Student: The target is the B12-binding N-terminal domain of Escherichia coli methionine synthase: QQAEWRSWEVNKRLEYSLVKGITEFIEQDTEEARQQATRPIEVIEGPLMDGMNVVGDLFGEGKMFLPQVVKSARVMKQAVAYLEPFIEASKEQGK

The starting antibody Fv is: VH: QVQLVQSGAEVKKPGASVKVSCKAFGYIFITFEIHWVRQAPGQGLEWVGWIIILIGITNYAQKFQGRVTMTRDTSISTAYMELSRLRSDDTAVYYCAREANLGGALDIWGQGTMVTVSS VL: DIQMTQSPSSVSASVGDRVTIACRASESIGTDLNWYQQRPGKAPQLLIYANSNNHSGVPSRFSGSGSGTDFTLTINSLQPEDFATYYCQQDYSFRSTFGGGTKLEIK

Computed backbone of the complex, before any changes:
Amino acid sequence: QQAEWRSWEVNKRLEYSLVKGITEFIEQDTEEARQQATRPIEVIEGPLMDGMNVVGDLFGEGKMFLPQVVKSARVMKQAVAYLEPFIEASKEQGK
Amino acid sequence: QVQLVQSGAEVKKPGASVKVSCKAFGYIFITFEIHWVRQAPGQGLEWVGWIIILIGITNYAQKFQGRVTMTRDTSISTAYMELSRLRSDDTAVYYCAREANLGGALDIWGQGTMVTVSS
Amino acid sequence: DIQMTQSPSSVSASVGDRVTIACRASESIGTDLNWYQQRPGKAPQLLIYANSNNHSGVPSRFSGSGSGTDFTLTINSLQPEDFATYYCQQDYSFRSTFGGGTKLEIK
Repeated sequence: QQAEWRSWEVNKRLEYSLVKGITEFIEQDTEEARQQATRPIEVIEGPLMDGMNVVGDLFGEGKMFLPQVVKSARVMKQAVAYLEPFIEASKEQGK
Repeated sequence: QVQLVQSGAEVKKPGASVKVSCKAFGYIFITFEIHWVRQAPGQGLEWVGWIIILIGITNYAQKFQGRVTMTRDTSISTAYMELSRLRSDDTAVYYCAREANLGGALDIWGQGTMVTVSS
Repeated sequence: DIQMTQSPSSVSASVGDRVTIACRASESIGTDLNWYQQRPGKAPQLLIYANSNNHSGVPSRFSGSGSGTDFTLTINSLQPEDFATYYCQQDYSFRSTFGGGTKLEIK
């Protein structure tokens, strides 16, 4: 298998992508998580925030440095960008 | 109607501190970085630093290390920049700006806050 | 920090002209270069990101080109609303920097 983490549950894959700064699967995994969520915002509030909190912890422990943190933050924004149309659609319907 | 709205103009004496606020509307505040950029009268743009809103990690331009502090209050979607030990050459318009979804470009800017430092 | 040098500092041109503005980085930044337009008394606005991509709503007469250390903003068929100051910015480093600006004035 190309990478063991690809077989993990989607929320763990999202966290791994954020920590490692991997963009290759972020939209695909974000869509899978969105389909499992009741509301699109829950993907942000759950696994995406959890992953960024791990990044923050690693930085605070001296195990990640600013260049890597910047990459992680940009992966997070890519996932959020993918979700934005769904969040807007949900807001208009939930009026 | 994504926008950043900044606090009003400030007049300060040398040696004082100033704290400028930047309130975000129309987007999920915690998922974007906020940058601060200043512009002295008749001068160009000067990057001051950024803050990753969600986790509070900051990064400052070298010339501002030790004098600038960037913070946020996520409960009111507001970022802050505080500059201490003000000098007359800190007189400038201070902008907050949001880093875009993709890349590091600054796609949404606040209206600017004029900070005047004079005796 | 990576130094960004813009040239010229000002340029005079007429409506309909083609104008080029140069930006040079002190070390290679790949294509991590953004351009901003600032009209007098207004906040800057994003014009071009990642060297060659026009931001939403930016007319096709604006284009960016270059890579590495040498970058160019080109404005084809200059319009009255294009008279403004233009800034380049690198976002390659975790510490961003801006060029000194180029003021485009009506001849």

Where do they meet?

Tutor: On a helical, largely nonpolar surface. Structures and outcomes here are computed rather than measured, reflecting how a model judges each variant's interface. Numbering is sequential along each chain; antibody residues carry HC for heavy chain or LC for light chain, and unprefixed residues are the target's.

Initially, CDR-H1 touches I41, M49 and V80, while CDR-H2 covers M49, M52, G56, F59, L66, V69 and V70. HC E33 and HC E99 form salt bridges with K77, HC N101 hydrogen-bonds to E84, and LC F94 rests against L66 and P67. Each variant is built on and compared with the best design so far, the incumbent.

Student: What happens with HC I30→V and HC I57→F?

Tutor: The pair is strongly disfavored by the calculation. HC V30 still touches M49, and HC F57 adds L66 to its F59 and V69 contacts. However, HC N59 loses L66 and HC I55 loses M52, so the ring may be displacing its neighbors.

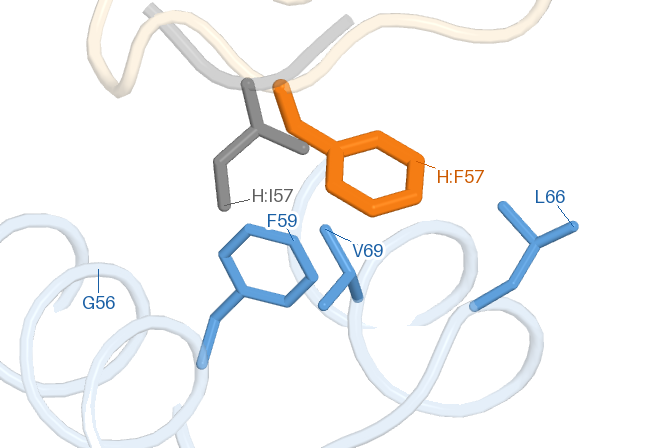
HC I57→F beside G56, F59, L66 and V69, with the old side chain gray, the new one orange and target residues blue. Throughout, dashed lines are the polar contacts of just the one model drawn; the discussion ignores those that don't recur across predictions.

Student: And HC L102→R with LC F94→L?

Tutor: This is predicted to be slightly helpful and becomes the incumbent. LC L94 covers L66 and P67 as the ring does, while neither residue at HC 102 holds a stable target contact. The contacts leave the gain unexplained.

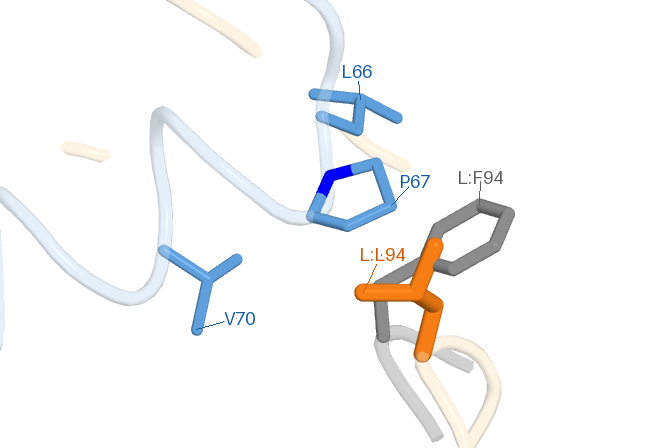
LC F94→L beside target L66, P67 and V70.

Student: What about HC W50→V and HC I55→Y?

Tutor: Together they are predicted to be very harmful. Shrinking HC W50 removes its contact with V70. HC Y55 keeps M52 and G56, adds V55 and V69, and hydrogen-bonds to the M52 backbone, but HC I57 loses V69. Lost tryptophan packing or crowding by tyrosine could be responsible.

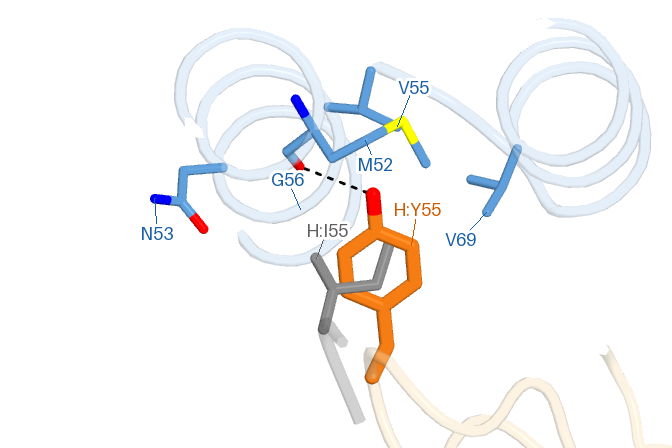
HC I55→Y with target M52, N53, V55, G56 and V69.

Student: How do HC T31→W, HC I57→M and HC A100→Y fare?

Tutor: The calculation strongly disfavors them. In the incumbent, HC T31 meets V80, HC I57 meets F59 and V69, and the HC A100 backbone bonds to K77. The variant cannot be placed reliably, so its contacts are unknown and excess bulk is only a guess.

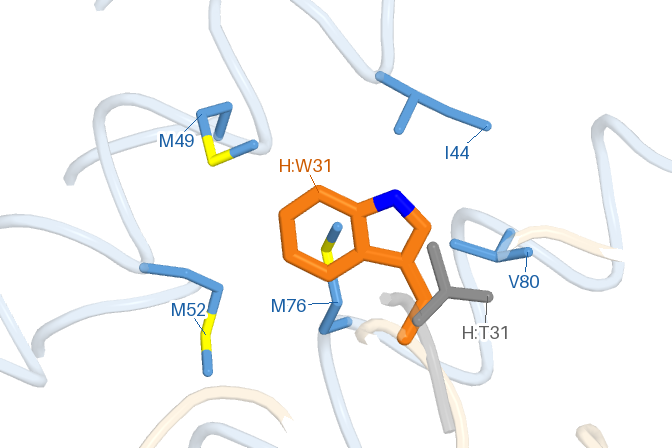
HC T31→W with target I44, M49, M52, M76 and V80.

Student: Suppose we take HC E33→D and HC L54→V.

Tutor: That is predicted to be harmful. HC D33 keeps the K77 salt bridge but no longer lies against the lysine, and HC A100 loses its backbone bond there. HC V54 retains M49 and M52. A looser hold on K77 may contribute, though neither mutation is isolated.

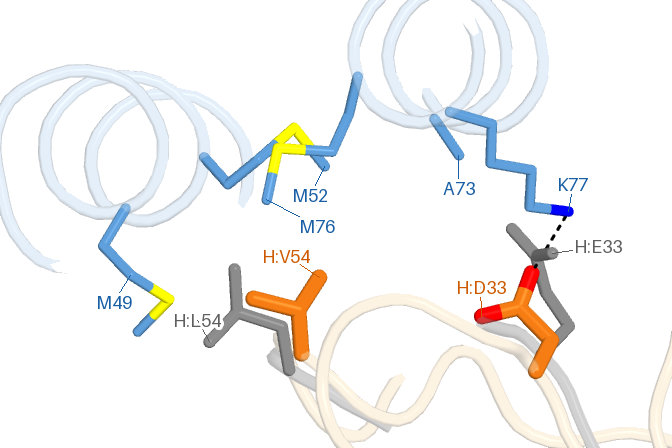
HC L54→V and HC E33→D with target M49, M52, A73, M76 and K77.

Student: What of HC I57→V with HC N101→L?

Tutor: This variant is favored by the calculation, and both mutations carry forward. Where the incumbent's HC N101 touches only A81, leucine spans K77, V80 and A81. HC V57 keeps F59 but gives up V69. Leucine seems the likelier contributor, since it suits both nonpolar side chains and the hydrocarbon stem of lysine.

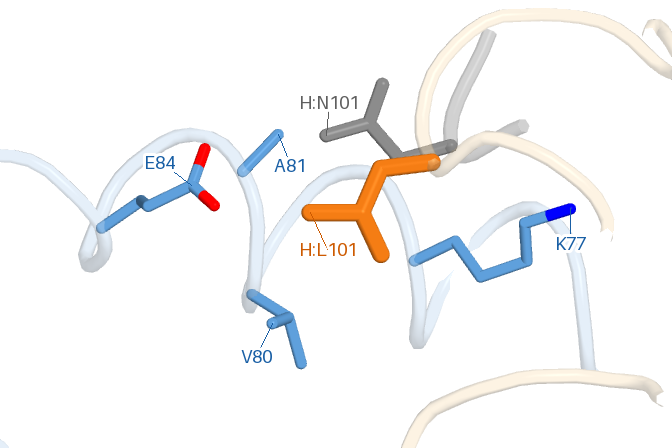
HC N101→L beside target K77, V80, A81 and E84.

Student: And HC T31→F with HC L101→Q?

Tutor: They are predicted to be very harmful. HC F31 reaches beyond V80 to I44 and M76, but HC I28 loses I41 and HC I30 loses M49, suggesting a displaced loop. HC Q101 keeps A81 and bonds to the K77 backbone, yet sacrifices leucine's packing against K77 and V80.

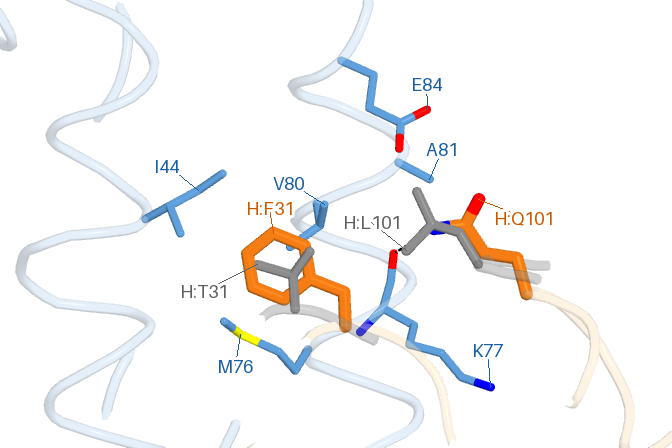
HC T31→F and HC L101→Q with target I44, M76, K77, V80, A81 and E84.

Student: What comes of HC F32→R, HC L54→A and HC V57→I?

Tutor: The calculation slightly favors the trio, making it the incumbent. HC F32 has no lasting target contact, whereas arginine forms a salt bridge with E84. HC I57 recovers V69, and HC A54 keeps M49 while releasing M52. The charge pair and restored packing plausibly outweigh that loss.

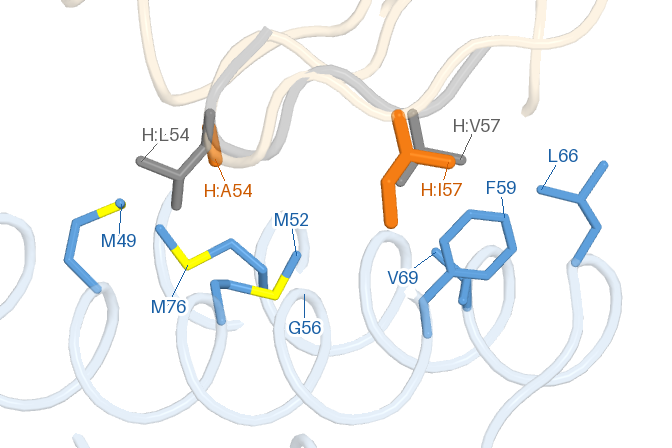
HC V57→I and HC L54→A with target M49, M52, G56, F59, L66, V69 and M76.

Student: How about HC A100→E and LC L94→Y?

Tutor: They are predicted to be harmless but bring no gain, so the incumbent stays. HC E100 keeps the K77 hydrogen bond, which uses the backbone and needs no particular side chain. LC Y94 trades P67 and V70 for L66, apparently an even exchange.

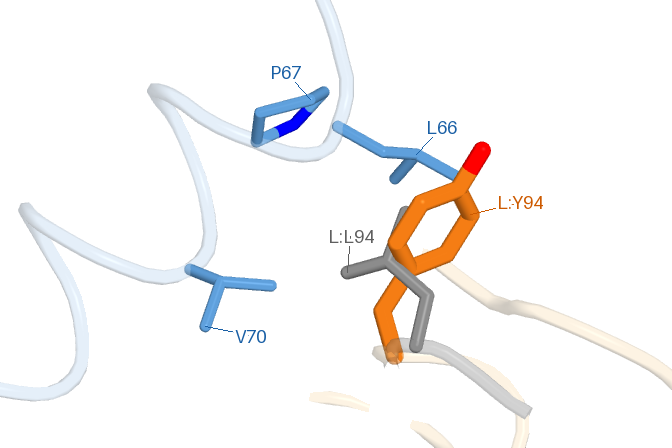
LC L94→Y beside target L66, P67 and V70.

Student: What do HC W50→I and HC G103→D do?

Tutor: The calculation favors neither this variant nor the incumbent, which remains. HC I50 loses V70, while HC D103 turns a glancing contact with K77 into a backbone hydrogen bond. HC I52 also gains A73 and HC R102 gains A81, perhaps compensating for the missing ring.

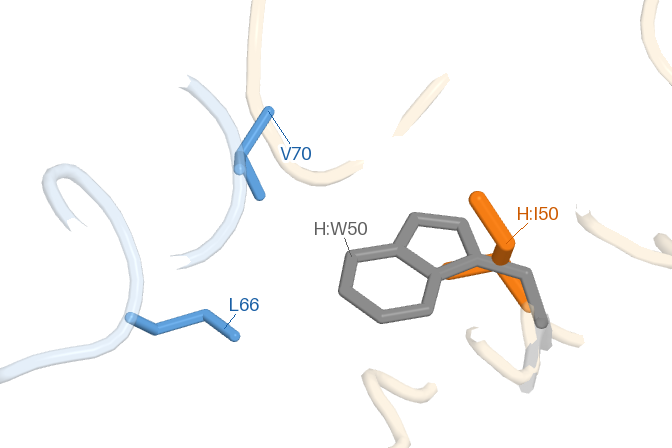
HC W50→I with target L66 and V70.

Student: And HC A54→P, HC I55→L and HC A100→G?

Tutor: That set is predicted to be slightly harmful. Each position keeps its partners: M49 for HC P54, M52 and G56 for HC L55, and K77 for the HC G100 backbone. HC I57 loses V69, however, possibly because proline and the differently branched leucine reshape CDR-H2.

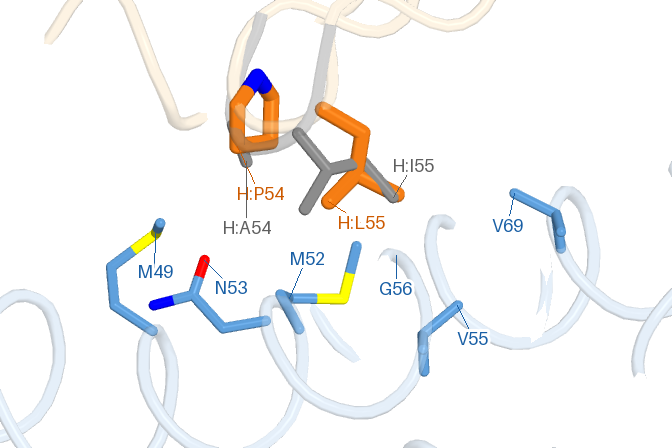
HC I55→L and HC A54→P with target M49, M52, N53, V55, G56 and V69.

Student: What about HC R32→Y with HC N59→L?

Tutor: The prediction is neutral, and neither is kept. HC Y32 replaces the E84 salt bridge with a hydrogen bond, so an uncharged donor may suffice. HC L59 touches L66 as asparagine does. Elsewhere, HC A54 gains M52 while HC L101 loses V80 and E84.

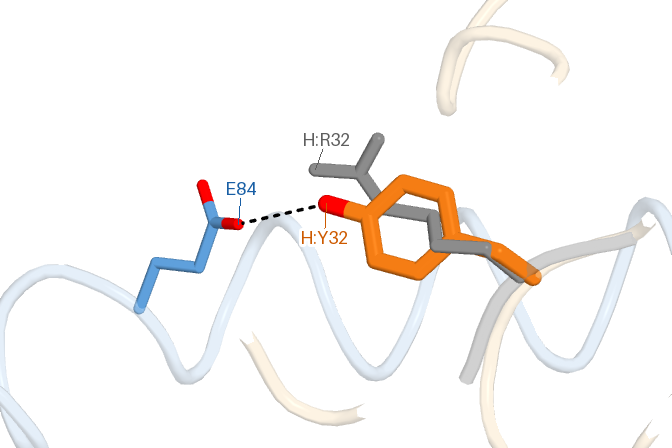
HC R32→Y beside target E84.

Student: How does HC E33→D fare with HC A100→G?

Tutor: It is predicted to be harmless, without displacing the incumbent. HC D33 again keeps the K77 salt bridge without the packing, and HC G100 only grazes K77 instead of bonding. The earlier penalty with aspartate may therefore reflect its partner mutation or the surrounding sequence.

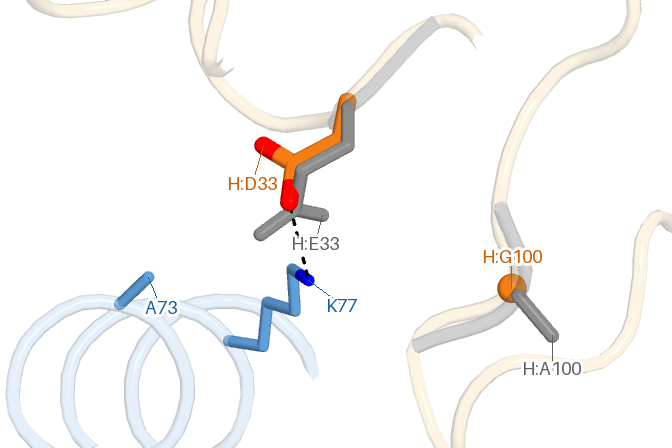
HC E33→D and HC A100→G with target A73 and K77.

Student: And HC E33→N with HC A54→V?

Tutor: The calculation is indifferent, so the incumbent holds. HC N33 loses K77 altogether, while HC V54 shifts from M49 to M52 and M76. The HC G103 backbone gains a hydrogen bond to K77, which may help offset the missing salt bridge.

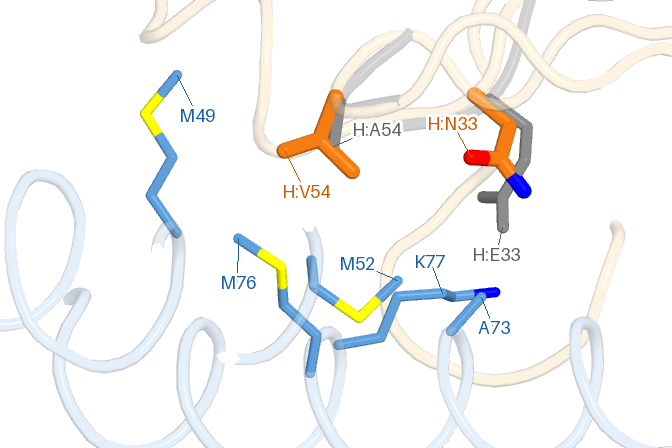
HC A54→V and HC E33→N with target M49, M52, A73, M76 and K77.

Student: What happens with HC T31→F and HC I57→M?

Tutor: This pair is strongly disfavored by the calculation. HC F31 adds M49 and M76 to I44 and V80, and HC M57 adds L66 to F59 and V69. Meanwhile HC I28 loses I41, HC A54 loses M49, and HC R32 loses its E84 salt bridge. An aromatic at HC 31 may push CDR-H1 out of place, although it never appears as a lone mutation.

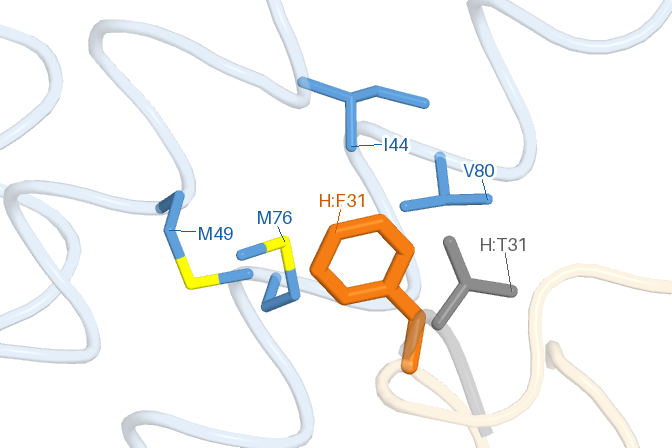
HC T31→F beside target I44, M49, M76 and V80.

Student: What of HC A100→Q and LC L94→Y?

Tutor: These are predicted to be harmless, with no advantage to carry forward. HC Q100 preserves the backbone bond to K77, and LC Y94 keeps P67 but leaves V70. Both positions appear to accept varied side chains.

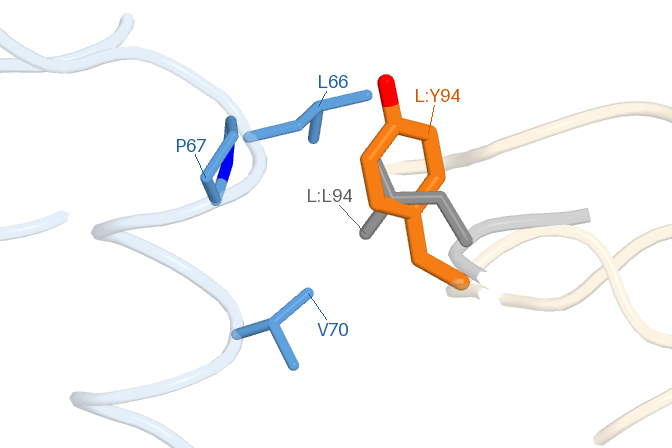
LC L94→Y with target L66, P67 and V70.

Student: Suppose HC E33→D and HC A100→G come with LC S52→N.

Tutor: The predicted effect is again neutral, and the incumbent stays. The K77 salt bridge survives, while the packing from HC 33 and the backbone bond from HC 100 go. LC 52 makes no sustained target contact as either serine or asparagine.

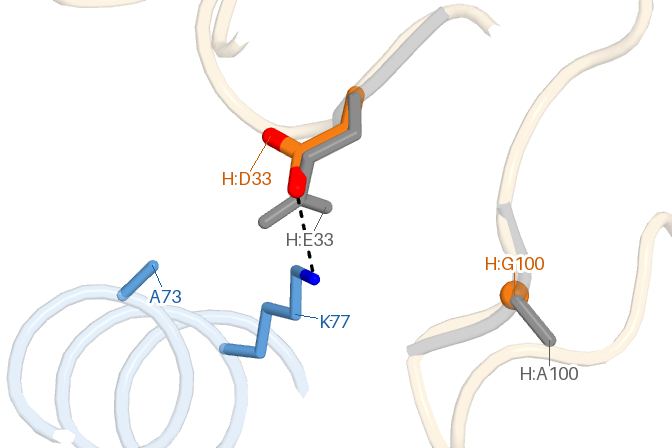
HC E33→D and HC A100→G beside target A73 and K77.

Student: And HC I55→L with LC N53→R?

Tutor: They are neither favored nor disfavored, and are not retained. HC L55 keeps M52 but loses G56, and LC 53 engages the target in neither form. HC I57 loses V69, while HC W50 and LC L94 gain L66, perhaps balancing the losses.

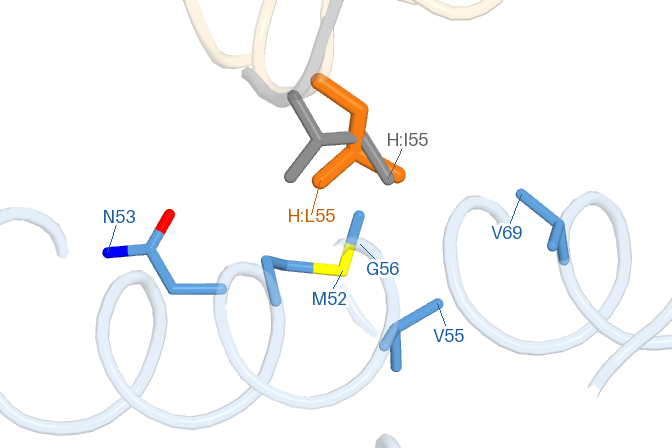
HC I55→L with target M52, N53, V55, G56 and V69.

Student: Which design ranks highest overall?

Tutor: The one carrying HC F32→R, HC L54→A, HC N101→L, HC L102→R and LC F94→L, with HC 57 back at isoleucine. The calculation strongly favors it over the start and models its interface confidently. Its sequence is: VH: QVQLVQSGAEVKKPGASVKVSCKAFGYIFITREIHWVRQAPGQGLEWVGWIIIAIGITNYAQKFQGRVTMTRDTSISTAYMELSRLRSDDTAVYYCAREALRGGALDIWGQGTMVTVSS VL: DIQMTQSPSSVSASVGDRVTIACRASESIGTDLNWYQQRPGKAPQLLIYANSNNHSGVPSRFSGSGSGTDFTLTINSLQPEDFATYYCQQDYSLRSTFGGGTKLEIK

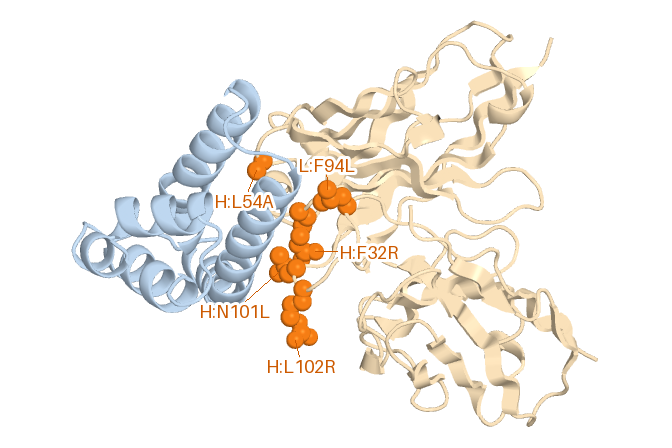
The whole final complex, with the target pale blue, the binder pale orange and side chains that differ from the start as orange spheres.

Student: So what does this target want from a binder?

Tutor: The predictions favor moderately sized aliphatic side chains against its helices: HC L101 across K77, V80, A81 and E84, HC I57 on F59 and V69, and HC I55 on M52 and G56. HC I28 and HC I30 cover I41 and M49, a compact HC T31 fits against I44 and V80, and HC W50 and LC L94 meet V70.

The preferred design also pairs charges, with HC R32 facing E84, and HC E33 and HC E99 facing K77 alongside the HC A100 backbone. There is some latitude, since variants with tyrosine at HC 32, aspartate or asparagine at HC 33, or isoleucine at HC 50 come out about even.

The predictions argue against aromatics at HC 31, HC 55 and HC 57, and methionine at HC 57, though all these warnings come from combined mutations. On this surface, a side chain that gains contacts for itself can cost its neighbors theirs, so the calculation tends to favor residues that let the whole loop stay seated.